The target was a putative acetyltransferase from Vibrionaceae: MFLSGTGIVYAIVLKETMEVIGTVSFPKIENGEGLLGYWLGVPYWGNGYATEASSLLISYMKEHRGLTQLQVTHLADNARSRSVINKLGVTYKGNQINHLQGKEREVCVYISTL

The starting nanobody, numbered sequentially rather than by an antibody scheme: QVQLVESGGGLVQAGGSLKVSCAASGRTSGIAIMAWFRQAPGKEREFVSGILRSGRPKYADSVKGRFTISRDNTKNTVSLQMDSLKPEDTAVYYCAALRPTSGKVLIFQLADYWGQGTQVTVSS

A model of the two together, with the target as the first chain:
Amino acid sequence: MFLSGTGIVYAIVLKETMEVIGTVSFPKIENGEGLLGYWLGVPYWGNGYATEASSLLISYMKEHRGLTQLQVTHLADNARSRSVINKLGVTYKGNQINHLQGKEREVCVYISTL
Amino acid sequence: QVQLVESGGGLVQAGGSLKVSCAASGRTSGIAIMAWFRQAPGKEREFVSGILRSGRPKYADSVKGRFTISRDNTKNTVSLQMDSLKPEDTAVYYCAALRPTSGKVLIFQLADYWGQGTQVTVSS
């Protein structure tokens, strides 16, 4: 599923099968700073796909859409997302409380200057 | 480096058939996947069908059993035979081509090459 507008959400596809397995996104980009998001279907976890897809989109955004600063977050108790994010080469900056789905949730925040 | 030109679009009544084609020119030896997307007014561009260099096809669920993709590697063309057309198939159909990368995933919206599109209109 491809989206347009103020944010970008793109489908991640396996080359061998052409199956859509998840999404990778920048829901908002301001002043060259973008928040990276991704989602991967459970059967596809553990293969490096989210990291690979995120790296592809980051490179595209840096080269073509003026991205200069990257932010990415994960829920503080989400070790799996932590593993994916650490492989992107970002720097941990601390935790914060975000309002997610009507609740306050603690997230770990990472940044990189591109 | 690679140019893609679609043809064969037009107006057809519901239940009818239409074939769209895409000719690739230039440095075509590096094309791993050729695919069709479509975009209806007010909607996002969506995947329709793709075909590997080997000839292995893939179809979106909405077109399975009605559309057939084929590829002629000697002419560097890909075709989409569209049967049992419905009004909801009305869209601009775009050809796309992707070069191989070293990884195992890709992002279709970042396809390396896109055609200009051909209009398919299915009247009720």

All structures here were computer models, and every effect on binding was predicted from them rather than measured.

## Trial 1: V105S/F108H

V105S/F108H scored far below the starting sequence. In the binder's CDR3, V105 had nestled among target I12, Y49, E52 and A53, while F108 lay against target V13. The variant could not be placed reliably. Making both side chains more polar probably weakened hydrophobic packing, though their effects could not be separated.

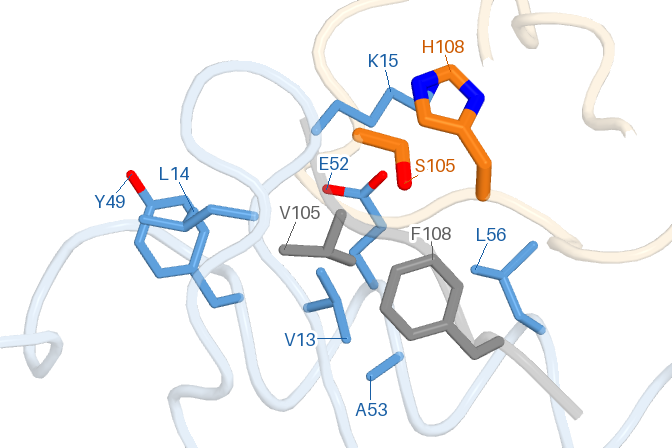
V105S/F108H overlaid on the earlier pose, with old side chains gray, new ones orange, and target residues, including V13, Y49 and E52, blue. Each close-up shows one of several predicted models, with close polar atoms joined by dashes; a bond that most other predictions lack is treated as absent in the text.

## Trial 2: L52R/P100D

L52R/P100D was a better predicted binder and became the parent sequence. In CDR2, L52 had touched only target M18. Arginine kept that contact and reached target E16, donating a hydrogen bond to its backbone. Binder position 100 only grazed target K15 before and after, so arginine seemed the likelier contributor, although neither mutation was tested alone.

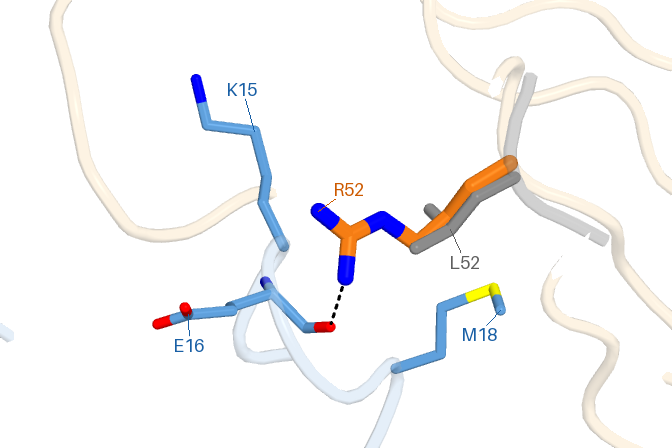
L52R beside target K15, E16 and M18.

## Trial 3: R52Y/V105Q

R52Y/V105Q scored far below the parent sequence. No trustworthy complex emerged. The pair removed the arginine bonded to target E16 and put a polar amide where valine had met target I12 and Y49, and either change could have been costly.

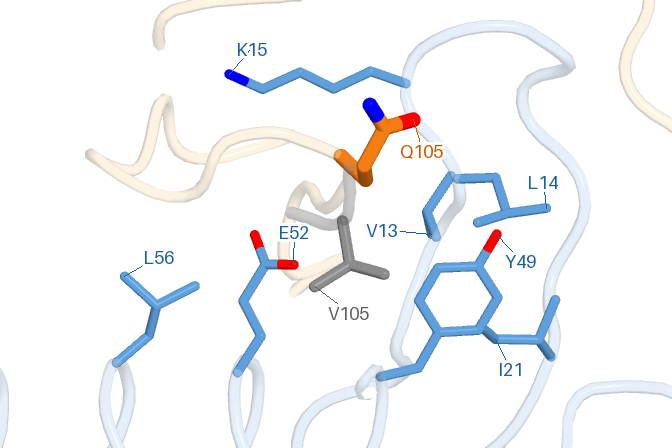
V105Q near target K15, Y49 and E52.

## Trial 4: R52M/Q109W

R52M/Q109W gave a poorer predicted binder. Methionine lost arginine's contacts with target E16 and M18. Binder Q109 had rested on target Y10 and hydrogen-bonded to the backbone of A11, whereas tryptophan simply leaned on A11. Elsewhere, binder R56 picked up the E16 bond and D100 formed a salt bridge with target K15, but binder T101 and L106 each lost a contact. The gains apparently did not cover the losses.

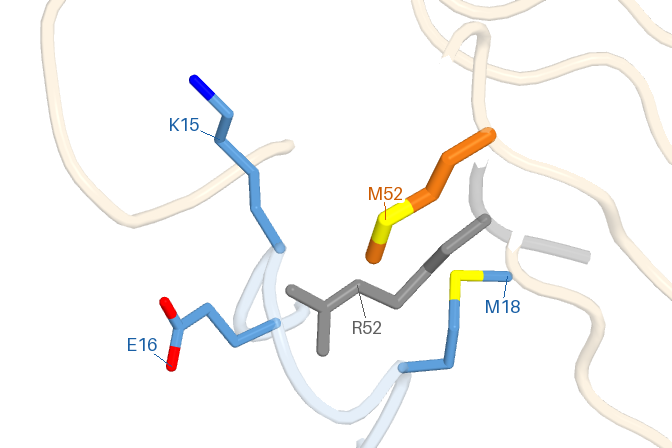
R52M with target K15, E16 and M18.

## Trial 5: V105H/L110P

With V105H/L110P, the design scored far below the parent sequence. Histidine added hydrogen bonds to target K15 and E52 but gave up I12 and A53. Proline retained target Y10 without leucine's reach to L57 and Y60. The whole binder shifted, and its R52 lost the bond to target E16. New hydrogen bonds seemed a poor trade for nonpolar packing here.

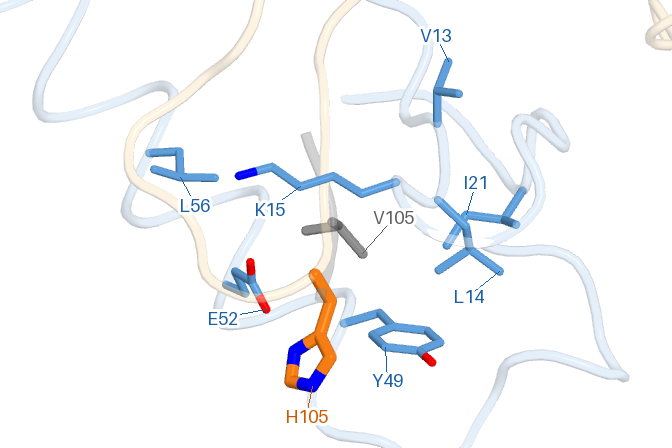
V105H among target K15, Y49 and E52.

## Trial 6: V105P

V105P alone made a far poorer predicted binder, with no dependable placement. Besides fitting against target I12, Y49 and A53, valine had hydrogen-bonded to target E52 through its backbone. Proline lacks a backbone NH and restricts loop shape, so it may have disrupted both the bond and the fit.

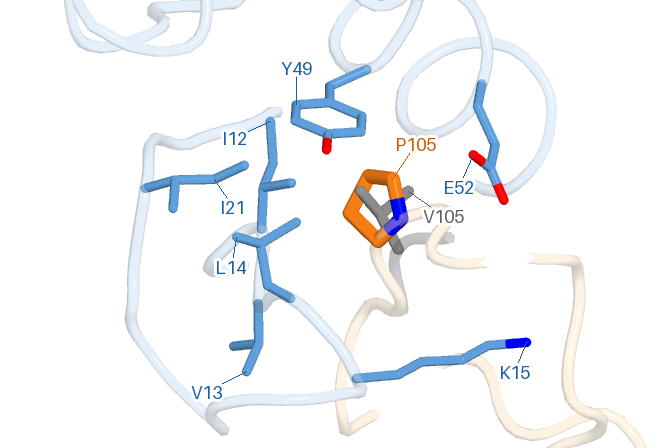
V105P next to target I12, Y49 and E52.

## Trial 7: R56Y/L110R

R56Y/L110R scored far below the parent sequence, and its position on the target was uncertain. Binder R56 had only brushed target M18, but L110 had covered target Y10, L57 and Y60. Placing a charge on that hydrophobic patch was a plausible cause, though R56Y could not be excluded.

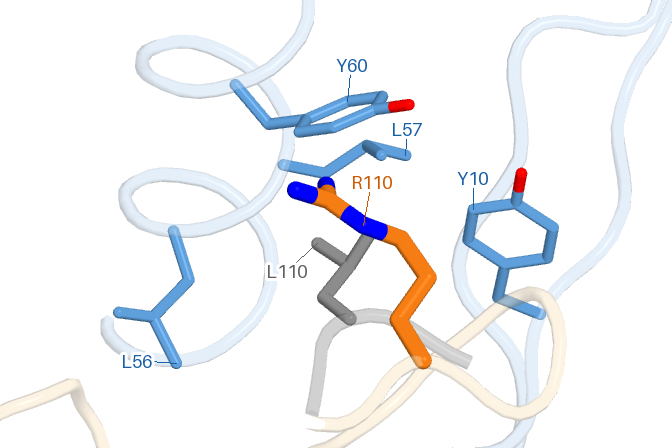
L110R overlaid on the earlier pose, near target Y10, L57 and Y60.

## Trial 8: G50R

G50R produced a poorer predicted binder. Glycine had scarcely reached target M18; the new arginine lay against it and bonded to the backbone of target E16. However, binder R52 lost those same contacts, and I33 also left M18. Despite gains by binder F47, I107 and F108, the added arginine appeared mainly to displace useful neighbours.

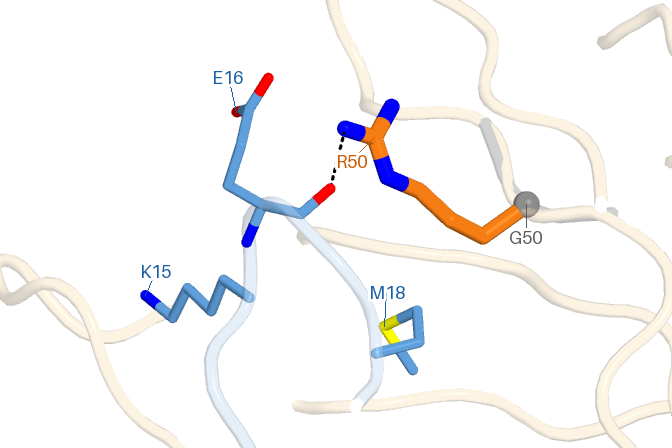
G50R near target E16 and M18, with the old binder overlaid on the new pose.

## Trial 9: R52K/Q109L

R52K/Q109L scored far below the parent sequence and yielded no reliable complex. Lysine kept the charge, but may not have reproduced arginine's hydrogen-bond geometry at target E16. Leucine, meanwhile, removed a polar side chain beside target Y10 and A11. Their separate costs remained unknown.

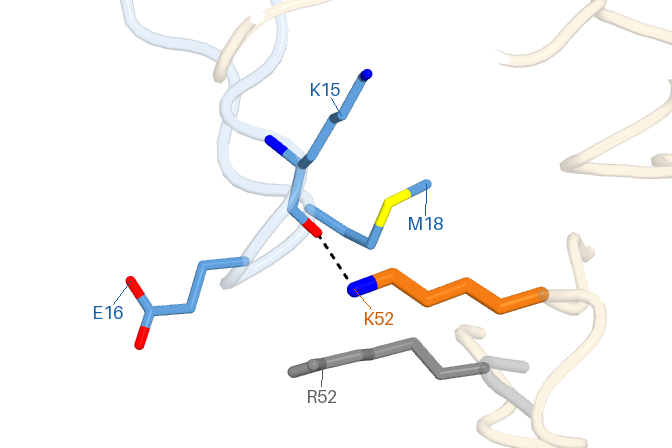
R52K alongside target K15, E16 and M18.

## Trial 10: I107V

I107V was a poorer predicted binder. Isoleucine had touched target Y10, V24 and L57. Valine kept the first two and exchanged L57 for A53 and L56, while binder F108 gained a backbone bond with target A11. These contacts did not explain the decline, though the smaller side chain may have filled the space less well.

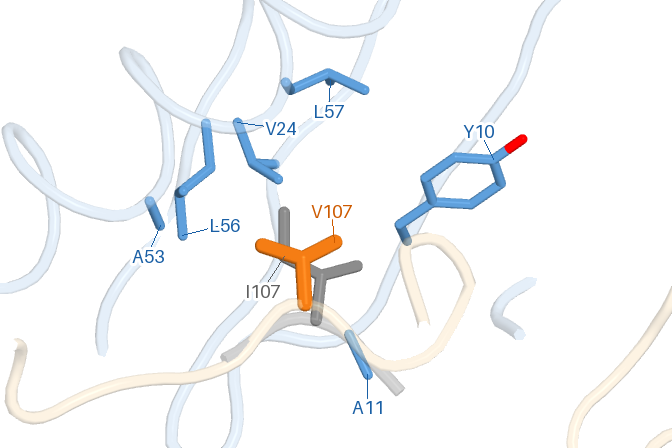
I107V among target Y10, V24, A53, L56 and L57.

## Trial 11: K104V/I107W

The K104V/I107W variant scored far below the parent sequence and could not be positioned with confidence. Binder K104 had lain against target Y49, with its backbone bonded to K15 and E52. Branched valine might have strained that arrangement, or tryptophan might have been too bulky for isoleucine's place by target Y10 and V24.

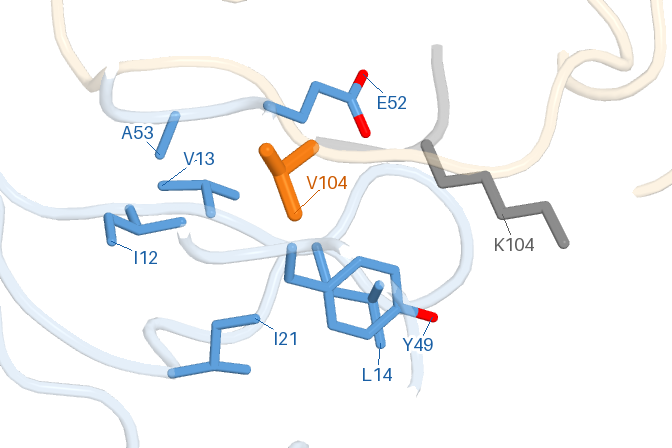
K104V near target L14, Y49 and E52.

## Trial 12: T101E/Q109Y

T101E/Q109Y gave a much poorer predicted binder, leaving no credible interface to inspect. Binder T101 had hydrogen-bonded to target K15 through both backbone and side chain. Glutamate offered a complementary charge but perhaps the wrong reach, and tyrosine may have disturbed glutamine's site at target Y10 and A11.

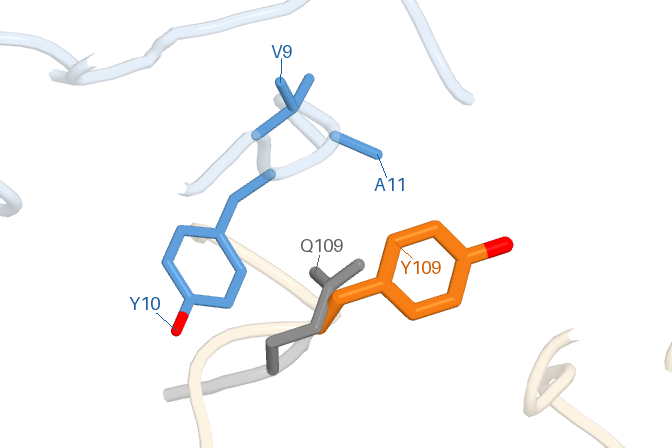
Q109Y beside target V9, Y10 and A11.

## Trial 13: L106Q

L106Q scored below the parent sequence. Glutamine preserved the backbone bond with target V13 and the contact with K15, but lost leucine's packing against V13. Although binder I107 gained target L56, the result suggested that position 106 benefited from a nonpolar side chain as well as backbone pairing.

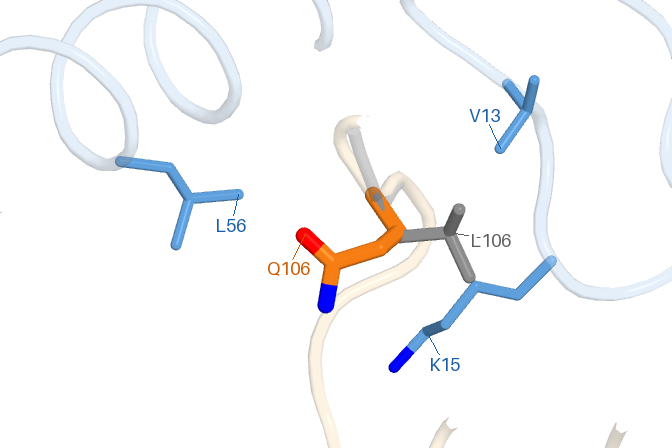
L106Q with target V13, K15 and L56.

## Trial 14: T101Y/Q109I

T101Y/Q109I was a far poorer predicted binder, and its placement was unresolved. A large ring replaced the compact threonine bonded to target K15, while a nonpolar branch replaced glutamine beside target Y10 and A11. As in trial 12, either position could have been responsible.

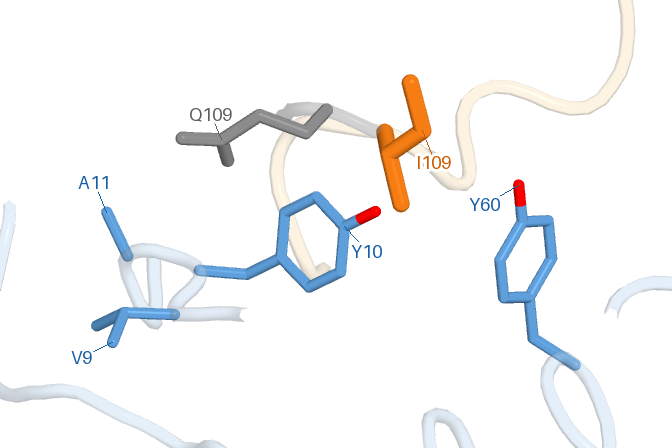
Q109I near target Y10, A11 and Y60.

## Trial 15: I33V

I33V scored above the parent sequence and was carried forward. Shortening this CDR1 residue nearly removed its contact with target M18, but binder R56 and F108 now met M18, and R56 also reached target T17. Binder I107 lost target V24 and L57. The smaller residue may have let its neighbours settle around M18, outweighing those losses.

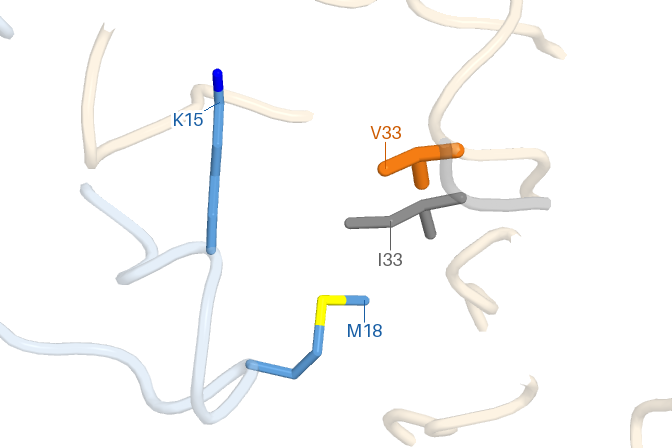
I33V beside target K15 and M18.

## Trial 16: K58R/Q109E

K58R/Q109E made a better predicted binder than the new parent sequence, and both mutations were kept. Lysine had touched target M18; arginine also bonded to its backbone and extended to V20. Glutamate rested on target Y10, as glutamine had. The new contacts pointed toward K58R, but the pair did not isolate it.

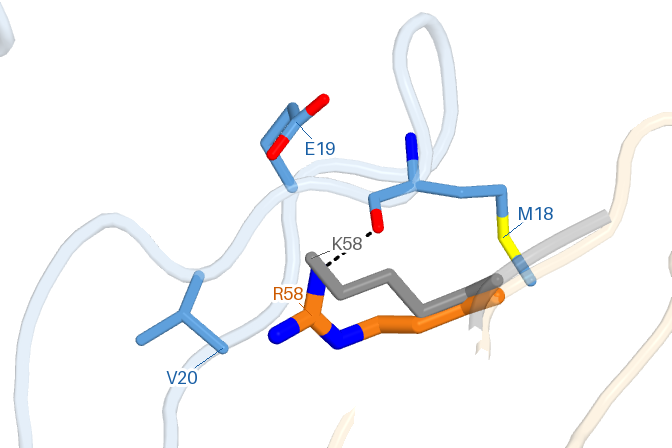
K58R with target M18, E19 and V20.

## What the predictions favored

The best design combined I33V/L52R/K58R/P100D/Q109E and scored far above the start: QVQLVESGGGLVQAGGSLKVSCAASGRTSGIAVMAWFRQAPGKEREFVSGIRRSGRPRYADSVKGRFTISRDNTKNTVSLQMDSLKPEDTAVYYCAALRDTSGKVLIFELADYWGQGTQVTVSS

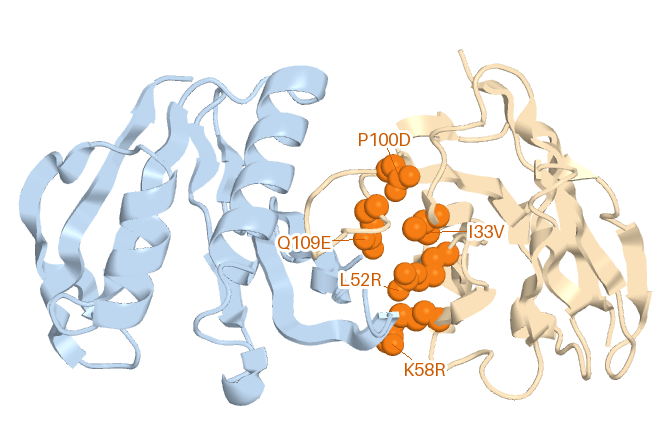
The final complex, with the target pale blue, the binder pale orange and side chains changed from the start as orange spheres.

CDR3 carried most of the modelled interface. Its backbone bonded to target V13, K15 and E52, supported by the small, polar T101. The predictions favored valine at binder position 105 against target I12 and Y49, leucine at 106 against V13, and isoleucine over valine at 107 beside Y10. Binder F108 and L110 extended this hydrophobic surface to target M18 and Y60, respectively, though both were changed only in pairs.

Around target M18, the predictions favored arginines at binder positions 52 and 58, able both to pack and to bond to the target backbone, with a small valine at 33. Glutamine or glutamate suited binder position 109, where hydrophobic and aromatic replacements appeared only in poorer pairs.

The binder changes they disfavored were proline at 105, polar substitutions along the hydrophobic face of CDR3, and an arginine at 50 that competed for contacts already made.